Engineer: The target is a Burkholderiaceae protein containing a transcriptional coactivator p15 (PC4) C-terminal domain.

Target sequence: MTAKKIAHQGKAQAGRNDTANSSSDTEYLVRFLDAVKNASERLRVDLKTYRGNTYIDIRVWYVDAAGQYHPSSKGVMLKPTLAPELLRGIALAAQSFDPKGAA

Starting nanobody, numbered sequentially along the chain: QVQLVESGGGLVQAEGSLRLSCLVSGDVGIILILGWYRQAPGKQREFVARIIGKDRIEYADSVRGRFTISKDNSKKTLYLQMGSLQPEDTAVYYCRLISEKDYWGQGTQVTVSS

Predicted complex (target, then binder):
């Protein structure tokens, strides 16, 4: 079995004037969502590590006067093992706004 | 009890090729990221390449087009095919596995002679 070459796109991630936590305790690894919440805030979903443990971070980020985004206190860090249950909950909630799918 | 064991490093002449392997053993749970990092003497460890989730691949600019990351889930092995090697690629190469926890291998030395 030959290893499959995956030369998919390289993606310039994070670094859109972001101020990631530069502490040795925290590393933001991957951004999965970066949605506009309002003129000064973004809703982000990131994978991050903190003291050797991995979390999915769902959080509001705010922009400063210099145009750099910082994480706010509005958010949650969850263990990755909770992601399937959260997705199920979100899917069920979203379904309740679709009259054709509702019983 | 998770172990990451790198192999395939060594001495190679400039413009040569090497393939690194990283064997993953133990109960890692859900794997979120598999990747390669490197550290040259006197420098900070730097990102080289990674696979995020099922099939999202990212490369550092310095290696894009020369290195190819891949995995074989049946063998629990991550690969880094390194081509067009230059002396500045000389470093200890580390495998990294990110699941619920953040795991590192012990590294394998790659030395590229001019």
């Amino acid at each position: 079995m030959t290893a499959k070459k995956i030369a998919h796109q390289g993606k310039a991630q994070a670094g859109r004037n972001d101020t990631a936590n530069s502490s040795s305790d925290t590393e933001y690894l991957v951004r999965f969502l970066d949605a506009v919440k309002n003129a000064s805030e973004r809703l982000r979903v990131d994978l991050k590590t903190y003291r050797g443990n991995t979390y999915i971070d769902i959080r509001v980020w705010y922009v400063d006067a210099a145009g750099q985004y910082h994480p706010s206190s509005k958010g949650v860090m969850l263990k990755p093992t909770l992601a399937p249950e959260l997705l199920r909950g979100i899917a069920l909630a979203a379904q309740s706004f679709d009259p054709k799918g509702a019983a | 009890q998770v172990q990451l064991v790198e192999s395939g490093g060594g001495l190679v002449q400039a413009e040569g090729s090497l393939r690194l392997s990283c064997l993953v053993s133990g109960d890692v749970g859900i794997i979120l990221i598999l990747g390669w990092y490197r550290q040259a003497p006197g420098k900070q460890r730097e990102f080289v390449a990674r696979i995020i989730g099922k099939d999202r691949i990212e490369y550092a600019d310095s290696v894009r087009g020369r290195f190819t990351i891949s995995k074989d889930n049946s063998k629990k092995t991550l690969y880094l095919q390194m081509g067009s090697l230059q002396p500045e690629d000389t470093a200890v190469y580390y495998c990294r596995l990110i699941s619920e926890k953040d795991y590192w291998g012990q590294g394998t030395q790659v030395t590229v002679s001019s």

Analyst: All the complexes are computer models, and the binding outcomes are predicted from them rather than measured.

Engineer: The first candidate is L32Y+E100D. The binder's L32, in CDR1, rests against target L47 and P80, while its E100, in CDR3, pairs backbones with target T54. Do the changes improve predicted binding, or are they a liability?

Analyst: They improve it, and this becomes the baseline. The pose shifts, Y32 lies against T54 and P80, and D100 keeps the backbone hydrogen bond. An aromatic ring may suit the flat face of proline, but neither change is tested alone.

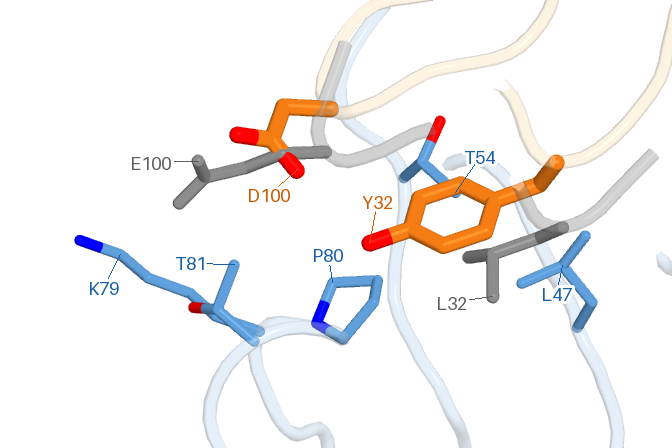
L32Y+E100D, with old side chains in gray, new ones in orange, and target residues including L47, T54 and P80 in blue. Throughout, dashed lines are the polar contacts of just the one model drawn; some don't hold up in repeat predictions, and the text doesn't count them.

Engineer: In CDR3, S99 makes a backbone hydrogen bond to target T54, and K101 hydrogen-bonds to target N53. Is S99A+K101R an upgrade over the baseline?

Analyst: Yes, it's a predicted upgrade, and both changes carry forward. The binder moves somewhat, but A99 and R101 keep the same partners, so the contacts don't explain the gain.

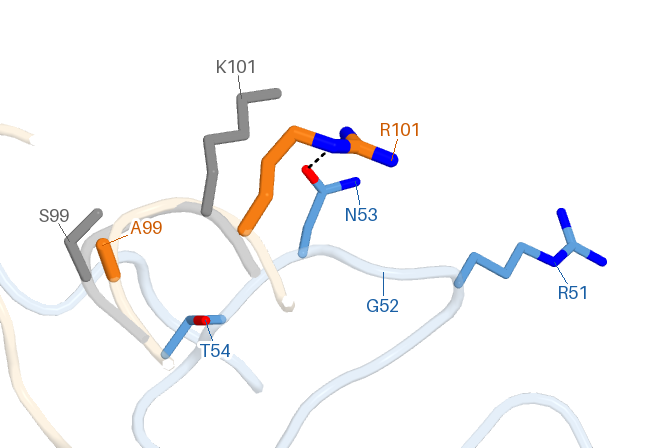
S99A+K101R beside target R51, G52, N53 and T54.

Engineer: Y59R+D100G changes a CDR2 tyrosine that grazes target K11 and the aspartate paired with target T54. Is predicted binding worse or better?

Analyst: Much worse, with no reliable pose. Glycine could loosen the paired backbone, or arginine could repel K11; the two effects can't be separated.

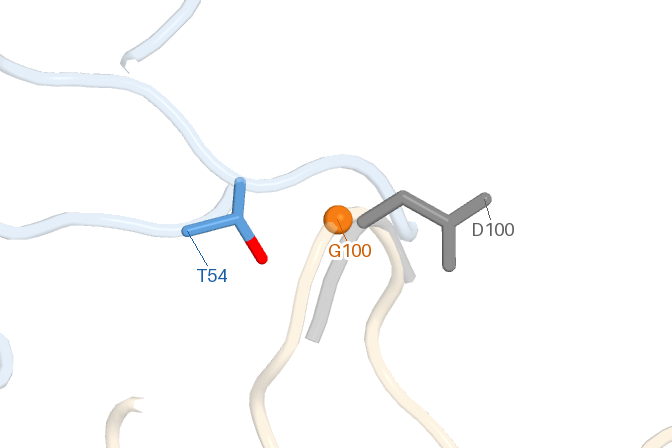
D100G near target T54.

Engineer: The binder's R96, in CDR3, forms a salt bridge with target E27. Does R96E help or hurt?

Analyst: It's predicted to hurt badly, and the model finds no convincing arrangement. The likely cause is that an attractive charge pair becomes two acids facing each other.

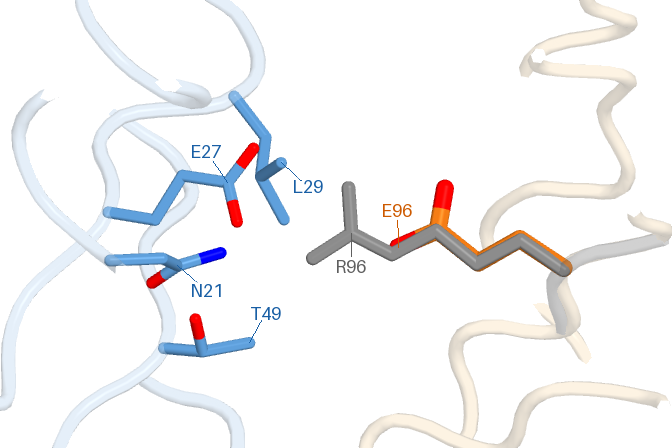
R96E overlaid on the baseline pose, near target E27, L29 and T49.

Engineer: R96Q+D100T puts neutral side chains at that salt bridge and at the backbone pairing with target T54. Is it an upgrade?

Analyst: No, it's a steep predicted downgrade, leaving the pose uncertain. Losing the positive charge opposite E27 would explain both results at position 96, though threonine may contribute here.

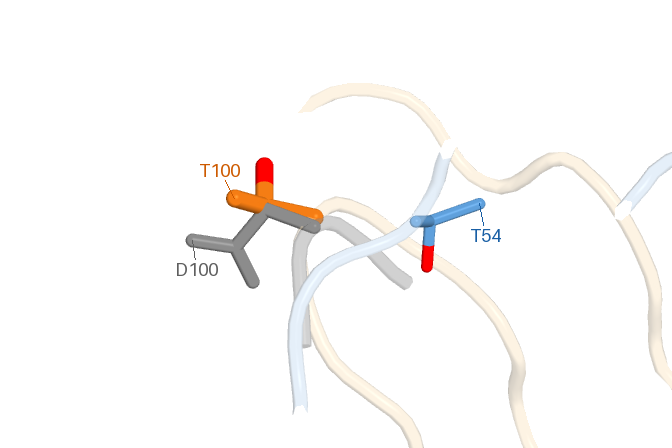
D100T near target T54.

Engineer: E58D+D100Y shortens a CDR2 residue that brushes target I6 and G10, and puts a ring where the binder pairs with target T54. Worse or better?

Analyst: Far worse in the prediction, without a dependable complex. E58 has so little contact that I suspect the tyrosine, although a backbone bond doesn't reveal which side chain fits.

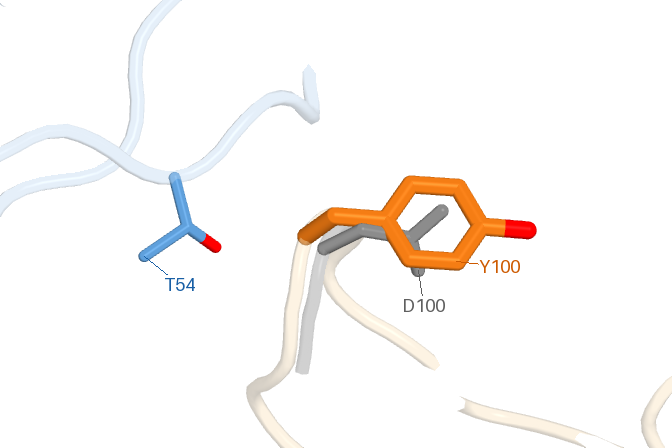
D100Y overlaid on the baseline pose, near target T54.

Engineer: The binder's I52, in CDR2, sits against target V30. Is I52W an improvement or a liability?

Analyst: A serious predicted liability: the binder has no clear placement. Tryptophan is hydrophobic too, but its broad rings may not fit where isoleucine meets valine.

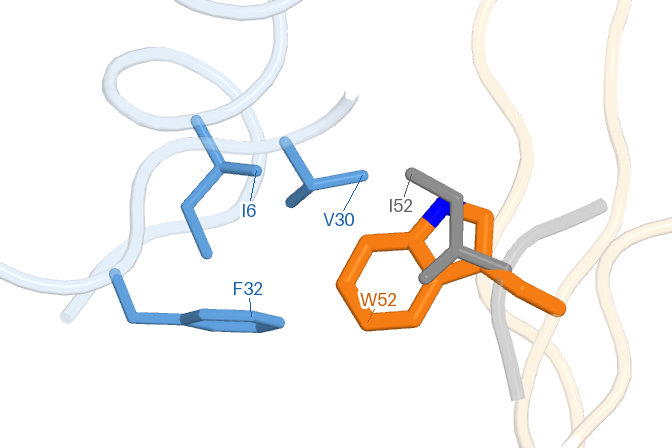
I52W overlaid on the baseline pose, near target I6, V30 and F32.

Engineer: I33, in CDR1, nestles against target L29 and L47. Does I33F beat the baseline?

Analyst: No, it's predicted to fall far short, with no trustworthy pose. A branched aliphatic side chain probably fits those leucines better than a larger, flat ring.

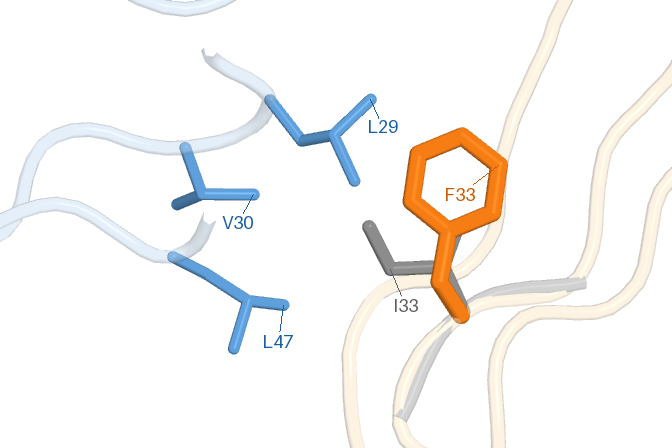
I33F overlaid on the baseline pose, near target L29, V30 and L47.

Engineer: R56, in CDR2, hydrogen-bonds to the backbone of target I6, and D100 still pairs with target T54. Is predicted binding worse or better with R56K+D100Y?

Analyst: Much worse, and the pose is unresolved. Lysine keeps the charge but may miss the bond to I6. Both candidates with Y100 fare poorly, which adds to the suspicion without isolating it.

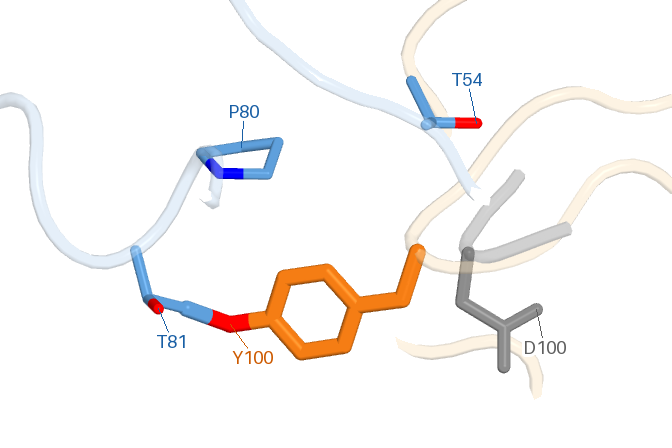
D100Y with target T54, P80 and T81.

Engineer: D102, in CDR3, touches target T49 and G52, pairs backbones with G52, and lies close to the similarly charged target E27. Does D102R improve things, or is it a liability?

Analyst: It improves predicted binding and joins the baseline. R102 keeps the G52 pairing and hydrogen-bonds to T49. As the pose adjusts, the binder's D100 gains another backbone hydrogen bond to T54, and its R101 settles against G52. Removing the repulsion with E27 probably helps the loop seat itself.

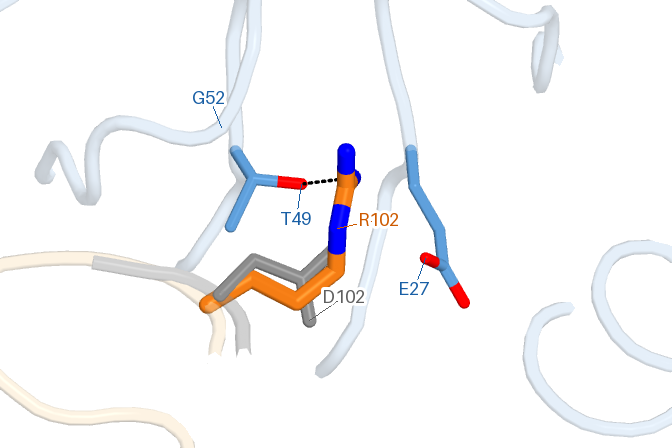
D102R among target E27, T49 and G52.

Engineer: A99 has its backbone bond to target T54, and R101 now leans on target G52. Is A99S+R101S an upgrade?

Analyst: No, it's a large predicted downgrade, with no credible pose. Serine at 99 is compatible with the starting complex, so shortening R101 is the likelier cause, though that is an inference.

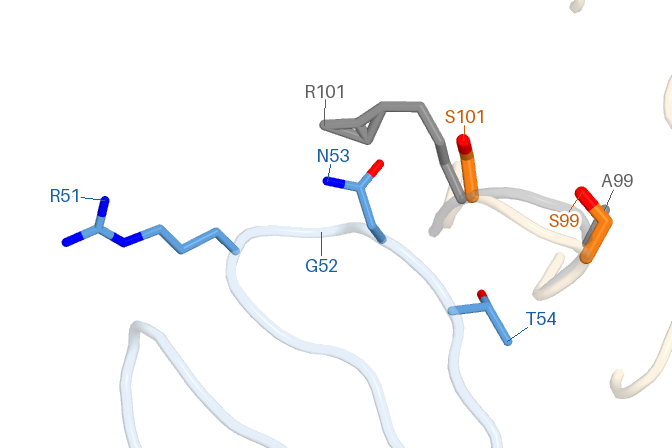
A99S+R101S overlaid on the baseline pose, beside target R51, G52, N53 and T54.

Engineer: R101F alone puts an aromatic ring in place of the arginine against target G52. Worse or better?

Analyst: Far worse, by the prediction, and no pose stands out. Bulk alone seems insufficient. Lysine and arginine both yield modeled complexes, suggesting this target loop suits a long, flexible, positive side chain.

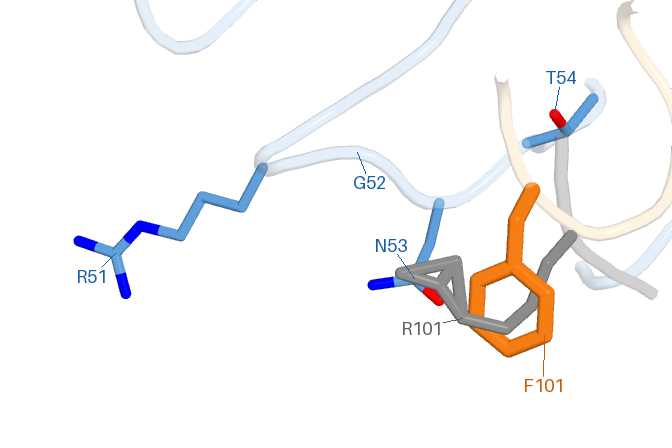
R101F beside target R51, G52, N53 and T54.

Engineer: Y32 now contacts target L47, T54 and P80, while R102 bonds to target T49 and G52. Does Y32W+R102D help or hurt?

Analyst: It hurts predicted binding greatly. In a shifted pose, W32 touches L47, I56 and P80 but leaves T54. D102 keeps the G52 pairing, loses the T49 bond and again sits near E27. The extra contacts made by the binder's D100 and R101 disappear too. Undoing D102R plausibly explains much of this, so tryptophan's own effect is unclear.

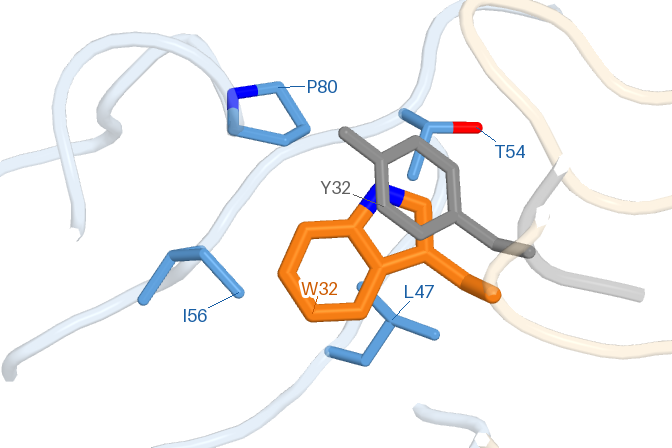
Y32W among target L47, T54, I56 and P80.

Engineer: A99L+R101S enlarges the residue bonded to target T54 and shrinks the one against target G52. Is that a step up from the baseline?

Analyst: No, it's a long predicted step down, and the model can't place the binder reliably. Leucine might crowd the interface, but losing R101 is common to every poor result at that position and could be enough.

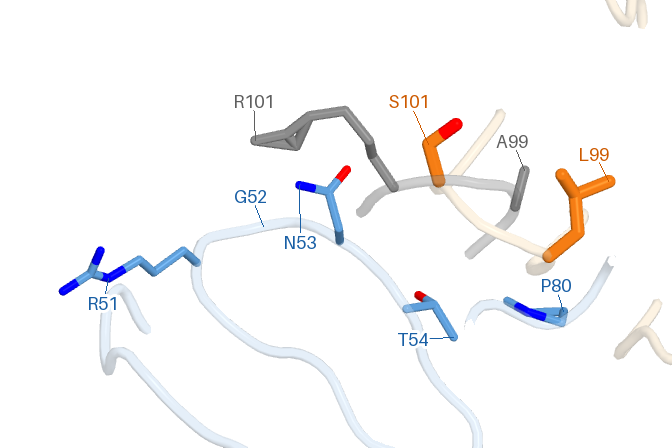
A99L+R101S near target G52, N53, T54 and P80.

Engineer: I52G removes the binder side chain resting on target V30. Is predicted binding worse or better?

Analyst: Much worse, with no well-defined complex. Glycine gives up hydrophobic contact and may loosen CDR2. Taken with tryptophan, it suggests that size and shape both matter here.

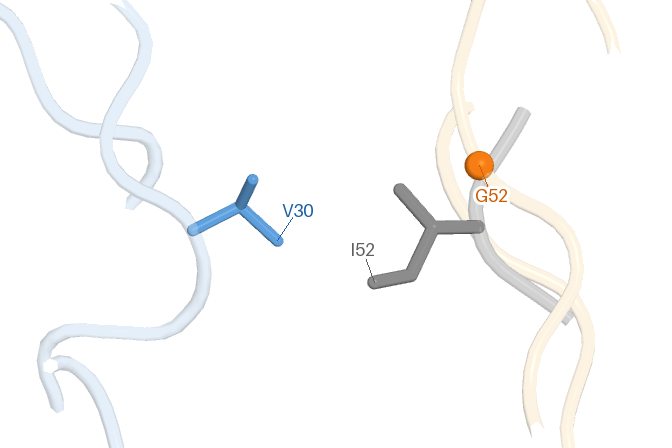
I52G near target V30.

Engineer: In CDR2, R50 hydrogen-bonds to the backbone of target L29, next to I52's contact with target V30. Is R50F+I52F an improvement or a liability?

Analyst: A major predicted liability, again without a convincing pose. Phenylalanine's side chain can't donate R50's hydrogen bond, and a ring at 52 may fit poorly, as with tryptophan. Either could be responsible.

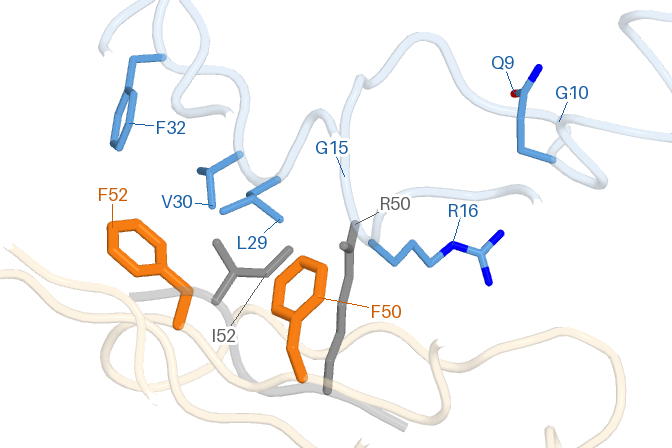
R50F+I52F with nearby target residues including L29, V30 and F32.

Engineer: Which design comes out best overall?

Analyst: The one carrying L32Y+S99A+E100D+K101R+D102R. It is predicted to bind far better than the starting nanobody, with moderate confidence in the modeled interface.

Final sequence: QVQLVESGGGLVQAEGSLRLSCLVSGDVGIIYILGWYRQAPGKQREFVARIIGKDRIEYADSVRGRFTISKDNSKKTLYLQMGSLQPEDTAVYYCRLIADRRYWGQGTQVTVSS

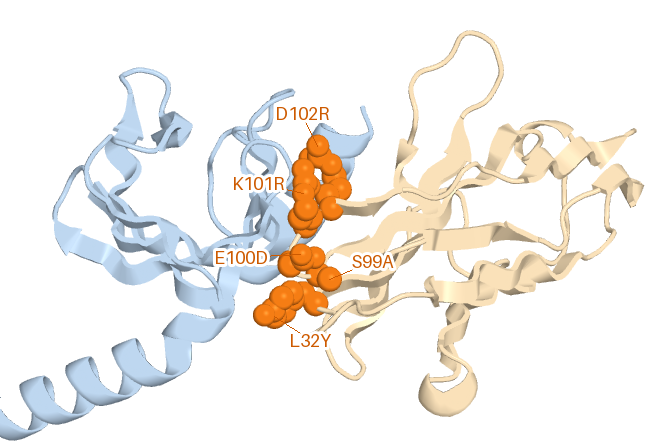
The whole final complex, with the target pale blue, the binder pale orange, and side chains that differ from the start as orange spheres.

Engineer: What does this target want from a binder?

Analyst: The predictions favor a CDR3 that runs along the target's G52 to T54 stretch, held by backbone hydrogen bonds from binder positions 99, 100 and 102. They also favor positive side chains on that loop: R96 for the salt bridge with target E27, R101 against target G52, and R102 bonding to target T49. The best design has alanine at 99 and aspartate at 100, though neither is tested alone.

Alongside that, they favor closely fitted hydrophobic contacts. Binder I33 meets target L29 and L47, I52 meets V30, and I98, which is never varied, meets L29 and T54. The binder's Y32 covers target L47, T54 and P80, while its R50 supplies a hydrogen bond to the L29 backbone.

The predictions argue against acids at binder positions 96 and 102, near target E27, and against aromatic rings at 33, 52 and 101 or glycine at 52. Serine at 101 and glycine, threonine or tyrosine at 100 also look risky, but that evidence comes only from paired changes.